The target is UPF0235 protein A4E68_00858, from Thermodesulfobacteriota.

Target sequence: MPTLTVRETDRGVAFQIRVLPRSSRCELAGLHGDALKIRITAPPVEGRANEECIRFLSSLLNVKKSDVAIAAGQKSKNKRVTVAGLTPGDILRAIPENFHDGE

Starting antibody Fv, numbered sequentially along each chain: VH: EVQLVQSGAEVKKPGESLNISCKASGYSSTYFSIAWVRQLPGKGLEWMGIIYLDKSSTRYSPSFQGQVTISADKSISTAYLQWRSLKASDSAVYYCARGFGYSYDLDLWGRGTLVTVSS VL: QSVLTQPPSVSGAPGQRVTISCAGSSSNTLADRNVYWYQQLPGTAPKLLIYGNEYRPSGVPDRFSGSKSGTSASLAITGLQAEDEADYYCQSGPDRLSGTSVFGTGTKVTVL

Here is the predicted structure of the unmutated complex.
């Protein structure tokens, strides 16, 4: 079973996302490898897709938009996200249980 | 599939103690939280408090601080709501629910436990 | 008092649009908090309709929509149907510091 890898950082946490653009709605869509798969409605244009990811993740995680950043992969479907002020447990509590299964 | 299984209905007298439970069935992880919600007869939902099972950390609504104890046994993925001394005004349905109701297909609520306190 | 105020009831005919407000207070302004919405059919546990102010879980029809502006949030139901007759509650997401939350006062939707 694939599981989401959430790294603790000096200022919070980091994890990978895989973005599916041009979807009918914004939603969690399971895992792609060790990355959290997210459908977004925006086209795959860097500024718009990244803005929607930040808005969705900040809402999902109950943090400010300024706490969420795209740390790598601004022009890629595969992005590294950082979230300030949270622990790995905070991320894992916010996603479907079957994303947690593993050793 | 994950379910929240609550203990059965209780009929008690004022002054008696009570412990009701909420088990996360089909779940091996401790990375979740259980909130308790009271619903008095004919009334709305009241958020009572939450326990984070991975940390055994609790938070209480100010209205319920000191009124009940929320605890958990993470080895069996079970949360508890406990009274030392029941009052007639504690008669209600008590729901447990996973966290703050995030994301798709994760709206997990127990069916509720009816608690009746009468002389 | 930390309460989220909702109208006690709203009504509409089948096919109409109704809205339910959720107003914050001085102690819970909703400005930095997510809002969630729940439907409670008679005799059942609540079900999540909207999370993160505006997002629908899988299986929730798109005639339900949420929004938040400043210190208030709103749930809209378009194309009102008989099965929408239920109680509806807003909820503030957890306070990041205290970890506490509160439900709104509840709104009964009646389909005429």
């Amino acid at each position: 079973m694939p599981t989401l890898t959430v790294r603790e950082t000096d200022r919070g946490v980091a994890f990978q996302i895989r973005v599916l653009p041009r979807s009918s709605r914004c939603e969690l869509a399971g895992l792609h490898g060790d990355a959290l798969k997210i459908r977004i409605t925006a086209p795959p244009v860097e500024g718009r897709a990244n803005e929607e990811c930040i808005r969705f993740l900040s809402s999902l995680l109950n943090v400010k938009k300024s706490d969420v950043a795209i740390a790598a992969g601004q022009k890629s479907k595969n992005k590294r996200v950082t979230v300030a002020g949270l622990t790995p447990g905070d991320i894992l509590r916010a996603i479907p249980e079957n994303f947690h299964d593993g050793e | 599939e994950v379910q929240l299984v609550q203990s059965g209905a209780e009929v008690k007298k004022p002054g008696e103690s009570l412990n009701i439970s909420c088990k996360a069935s089909g779940y091996s992880s401790t990375y979740f939280s259980i909130a308790w919600v009271r619903q008095l007869p004919g009334k709305g939902l009241e958020w009572m408090g939450i326990i984070y099972l991975d940390k055994s950390s609790t938070r209480y609504s100010p209205s319920f601080q000191g009124q009940v104890t929320i605890s958990a046994d993470k080895s069996i993925s079970t949360a508890y709501l406990q009274w030392r001394s029941l009052k007639a005004s504690d008669s209600a349905v008590y729901y447990c629910a996973r966290g703050f109701g995030y994301s798709y297909d994760l709206d997990l609520w127990g069916r509720g436990t009816l608690v009746t306190v009468s002389s | 008092q930390s309460v989220l105020t909702q109208p006690p009831s709203v009504s509409g005919a089948p096919g109409q649009r109704v809205t339910i407000s959720c107003a914050g207070s001085s102690s819970n302004t909703l400005a930095d908090r997510n809002v969630y919405w729940y439907q409670q059919l008679p005799g059942t546990a609540p079900k999540l309709l909207i999370y993160g102010n505006e997002y629908r879980p899988s299986g929730v029809p798109d005639r339900f929509s949420g929004s938040k502006s400043g210190t208030s949030a709103s749930l809209a139901i378009t194309g009102l149907q008989a099965e929408d007759e239920a109680d509806y509650y807003c909820q503030s997401g957890p306070d990041r510091l205290s970890g506490t939350s509160v439900f709104g006062t509840g709104t009964k939707v009646t389909v005429l």

All structures and binding outcomes here are computational estimates, and none has been measured.

In round 1, the predicted binding call for light-chain N34L is a large loss. In the starting design, this CDR-L1 asparagine rests against target S59 and hydrogen-bonds to its backbone and to target N62. Leucine is similar in size but cannot make those bonds, which probably explains why the variant has no reliably modelled complex. The starting design remains the current lead.

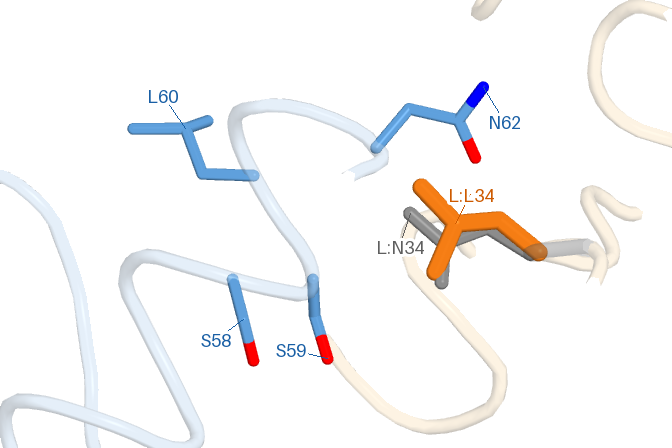
Light-chain N34L is overlaid on the earlier pose, with the old side chain gray, the new one orange, and target S58, S59, L60 and N62 blue. In every panel, a dashed line is a polar contact in that particular model; the text counts only contacts that most of the models share.

In round 2, the heavy-chain F100R variant's predicted engagement with the target intensifies. The CDR-H3 phenylalanine has no consistent target contact, and arginine only grazes target L60, R93, A94 and P96. Nearby, heavy-chain Y102 now settles against target D90, so the benefit may come partly from how the loop sits. F100R is carried forward.

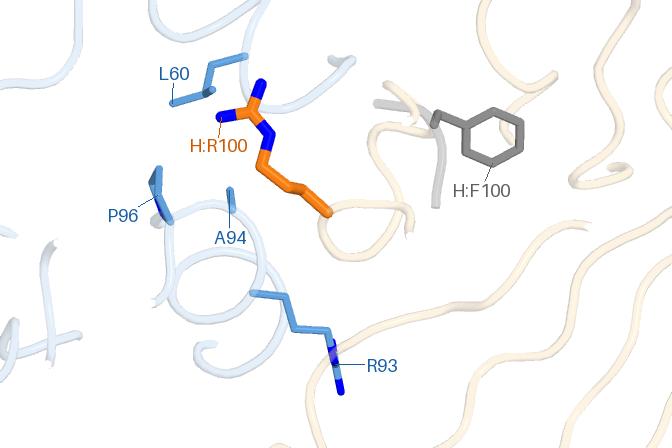
Heavy-chain F100R is shown in the new pose with target L60, R93, A94 and P96.

For round 3, consider heavy-chain D54Q + light-chain N34S + light-chain R56E, which is predicted to worsen binding sharply. Heavy-chain D54 gives up the charge behind its salt bridge to target R93, and serine may be too short to reproduce the hydrogen bonds of light-chain N34. Light-chain R56E could relieve repulsion near target R25, but no credible pose emerges, and the effects cannot be separated. All three are dropped.

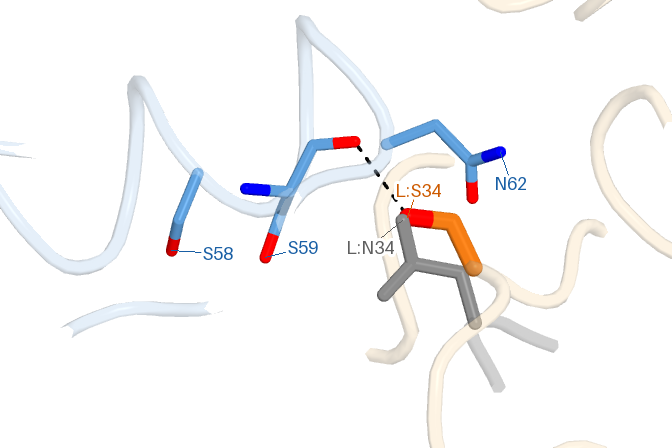
Light-chain N34S is shown with target S58, S59 and N62.

Swap in heavy-chain Y104W for round 4, and the binder is expected to bind much like the current lead. Although this tyrosine contacts target E27 and L28 in the starting model, it has no stable partner in the current lead, and tryptophan finds none either. Tyrosine stays.

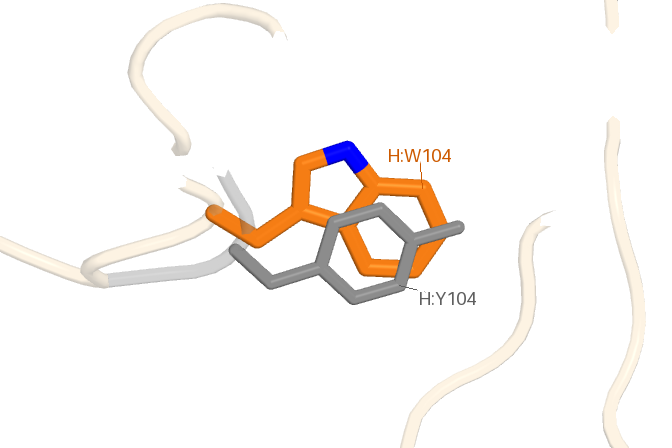
Heavy-chain Y104W is shown with no target residue near enough to draw.

If the binder undergoes light-chain P57Y + P94L + R96Y, as in round 5, its complex is predicted to form far less readily. Beforehand, the light-chain P94 backbone hydrogen-bonds to target N62, while light-chain P57 and R96 brush target R25 and N62, respectively. The variant cannot be placed with confidence. Replacing two prolines may loosen their loops, though no single mutation can be blamed. The current lead stands.

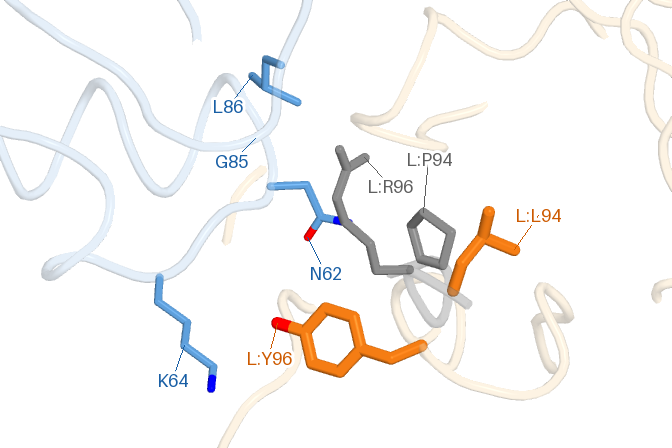
Light-chain P94L + R96Y is shown with target N62, K64, G85 and L86.

In round 6, heavy-chain G101I, placed in the current lead, shifts predicted binding unfavorably. Glycine only skims target R93, whereas isoleucine presses against it. Heavy-chain Y102 gains a hydrogen bond to target D90, but heavy-chain Y27 loses its contact with target E97. A bulky, branched residue here may push the neighboring loops out of position. Glycine is retained.

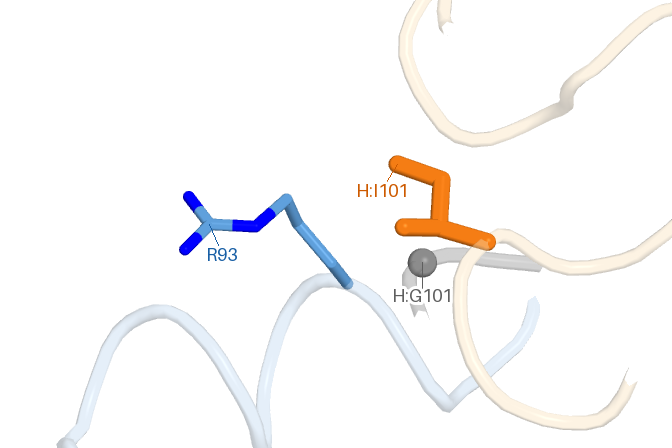
Heavy-chain G101I is shown beside target R93.

In round 7, the computed call for light-chain D95R is a gain in binding. The CDR-L3 aspartate has no lasting contact, while arginine lies along target N62, V63 and K64 and hydrogen-bonds to the V63 backbone. Its neighbor, light-chain R96, adds a salt bridge to target D67 and hydrogen bonds to the backbones of target N62 and A84. Arginine's reach plausibly helps the loop meet this stretch of the target. D95R joins the current lead.

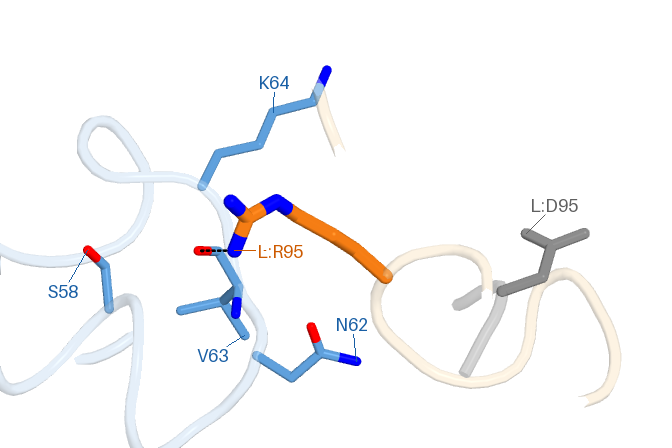
Light-chain D95R is shown in the new pose with target S58, N62, V63 and K64.

In round 8, the heavy-chain Y102T variant's modelled engagement strengthens. Tyrosine lies against target L86 and D90. Threonine keeps the D90 contact and the backbone hydrogen bond to target N62, and now touches target L61 and hydrogen-bonds to its backbone. Heavy-chain S103 also meets target N62, although heavy-chain S29 loses a hydrogen bond to target H100. A hydroxyl on a short side chain seems well placed to reach the target backbone here. Y102T is kept.

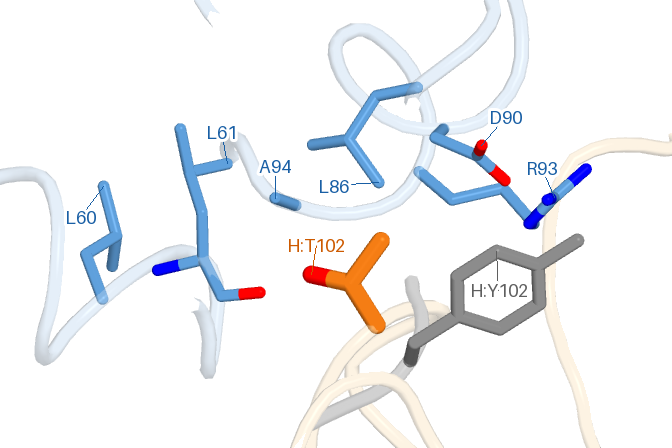
Heavy-chain Y102T is shown with target L60, L61, L86, D90, R93 and A94.

Round 9 brings heavy-chain G101S, which is predicted to leave binding about the same. In place of glycine's light touch on target R93, serine contacts target A94, and heavy-chain R100 gains a backbone hydrogen bond to that alanine. Taken with the isoleucine result, this suggests room for a small side chain but little reward for it. The mutation is not kept.

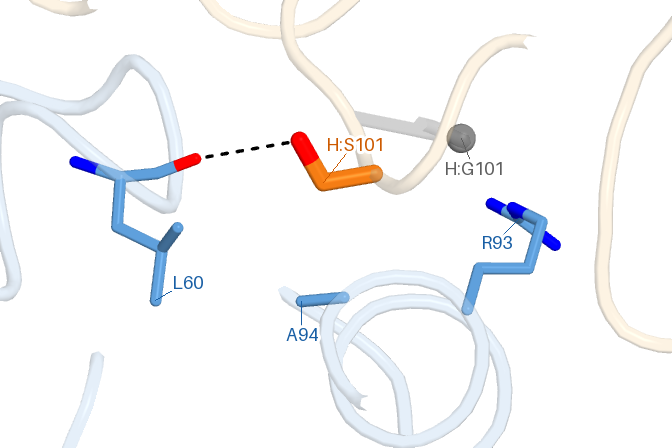
Heavy-chain G101S is shown with target L60, R93 and A94.

Swap in heavy-chain S103A for round 10, and predicted binding ends up roughly level with the current lead. Serine rests on target N62, while alanine grazes target L60, L61 and N62. The hydroxyl appears dispensable at this stage, but serine stays.

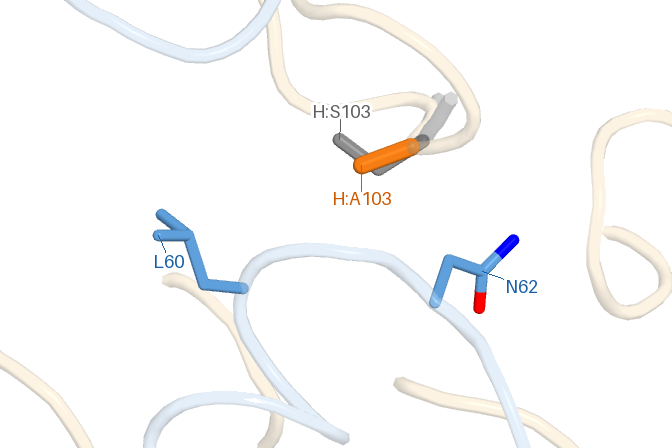
Heavy-chain S103A is shown with target L60 and N62.

If the binder takes light-chain R96S, in round 11, its complex is expected to form about as readily. Arginine makes a salt bridge to target D67 and hydrogen bonds to the backbones of target N62, A84 and G85, whereas serine holds no consistent contact. The contacts do not explain why this costs so little. The current lead is unchanged.

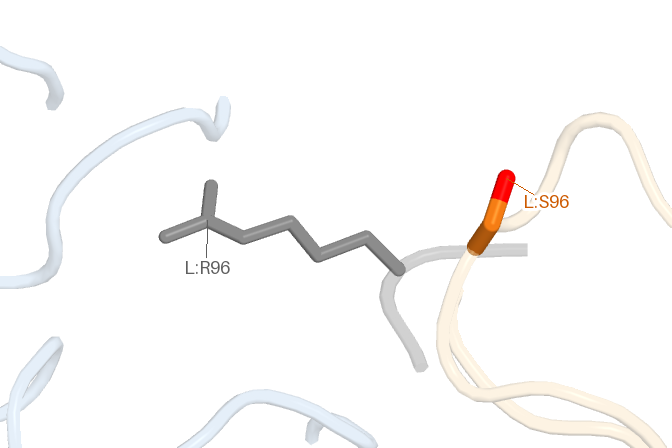
Light-chain R96S is shown in the new pose, with no target residue close enough to draw.

In round 12, adding heavy-chain S29Y + heavy-chain K55Q + light-chain E54W shifts computed binding unfavorably. Heavy-chain position 29 has no steady partner before or after. Heavy-chain K55Q removes a positive charge near target R93 but also a salt bridge to target D90, and light-chain E54W trades a salt bridge to target R55 for packing against it. The lost charge pairs are a plausible cause, though neither is tested alone. The set is discarded.

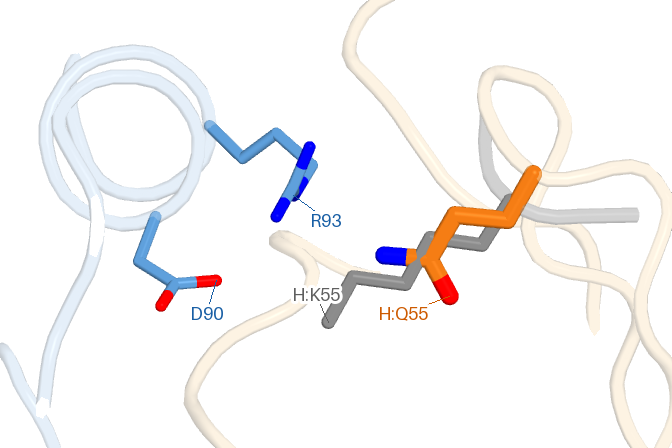
Heavy-chain K55Q is shown with target D90 and R93.

In round 13, the predicted call for light-chain G52H is a large loss of binding. This CDR-L2 glycine sits just within reach of target S59, and the histidine variant yields no dependable pose. There is probably no room for a ring so close to the target helix. Glycine stays.

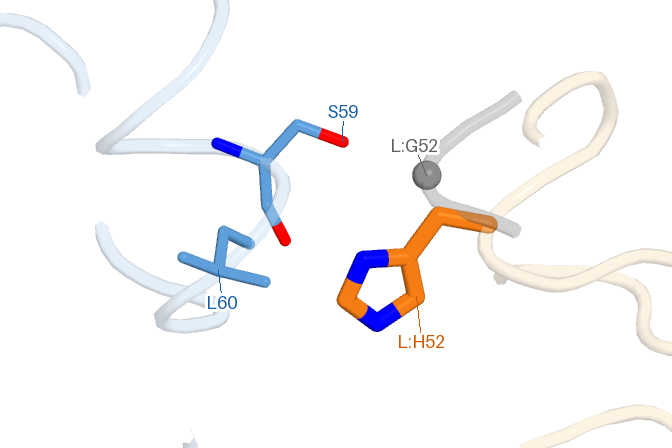
Light-chain G52H is shown with target S59 and L60.

In round 14, the heavy-chain R100K variant's engagement is predicted to remain steady. Lysine brushes target L60, R93 and A94 just as arginine does, and light-chain R95 picks up contact with target K64. Either long, positive side chain appears to serve. Arginine is retained.

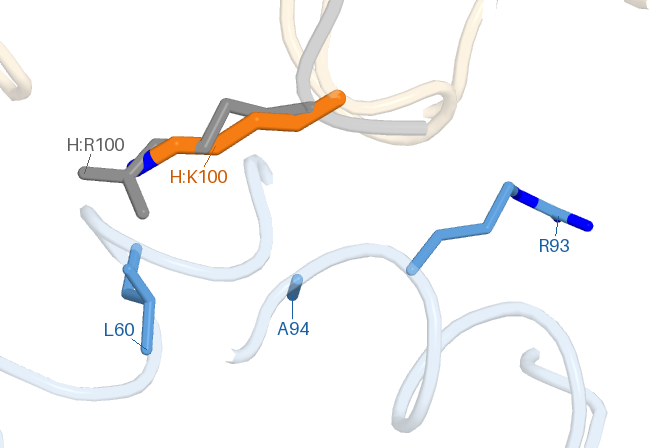
Heavy-chain R100K is shown with target L60, R93 and A94.

For round 15, consider heavy-chain S33V + heavy-chain G99A + light-chain L97S, which is predicted to improve binding. Neither heavy-chain position has a regular contact beforehand, but valine now sits against target R93 and alanine skims it. Light-chain position 97 loses its faint touch on target N62. Heavy-chain R100 settles on target L60 and hydrogen-bonds to the target A94 backbone, while heavy-chain S103 bonds to the L60 backbone. In exchange, heavy-chain K55 and T102 release target D90, and light-chain R95 stops packing against target N62. Closer seating around target R93 and L60 may be responsible, though no mutation is isolated. All three are kept.

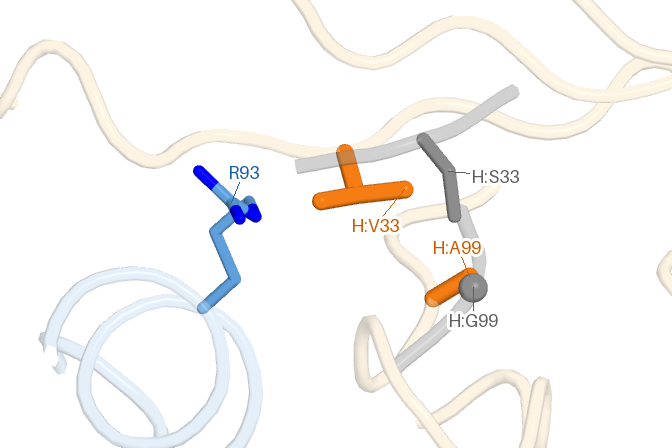
Heavy-chain S33V + G99A is shown beside target R93.

The best design overall carries heavy-chain S33V + G99A + F100R + Y102T and light-chain D95R + L97S. It is predicted to bind far better than the start, with a confidently modelled interface.

Final sequence: VH: EVQLVQSGAEVKKPGESLNISCKASGYSSTYFVIAWVRQLPGKGLEWMGIIYLDKSSTRYSPSFQGQVTISADKSISTAYLQWRSLKASDSAVYYCARARGTSYDLDLWGRGTLVTVSS VL: QSVLTQPPSVSGAPGQRVTISCAGSSSNTLADRNVYWYQQLPGTAPKLLIYGNEYRPSGVPDRFSGSKSGTSASLAITGLQAEDEADYYCQSGPRRSSGTSVFGTGTKVTVL

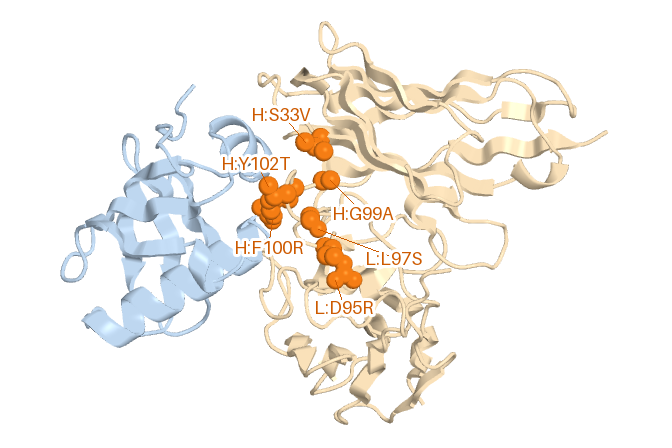
The final complex is shown with the target pale blue, the binder pale orange, and side chains that differ from the start as orange spheres.

The predictions favor a binder that hydrogen-bonds along target S59 to N62 and surrounds target R93. In heavy-chain CDR-H3, that means a long, positive residue at 100, a small one at 101, and threonine over tyrosine at 102. In the light chain, they favor asparagine at 34, glycine at 52, and arginine over aspartate at 95. In the final model, heavy-chain Y31, V33 and Y52 flank target R93, light-chain Y51 and Y55 cover target F56, and the acidic heavy-chain D54 and light-chain E54 pair with target R93 and R55, though none of these is tested alone. Heavy-chain 103 and 104 and light-chain 96 tolerate the substitutions tried. The predictions disfavor bulk at heavy-chain 101 or light-chain 52 and a hydrophobic replacement for light-chain N34. Less certainly, they also argue against removing those acidic residues or the light-chain prolines at 57 and 94.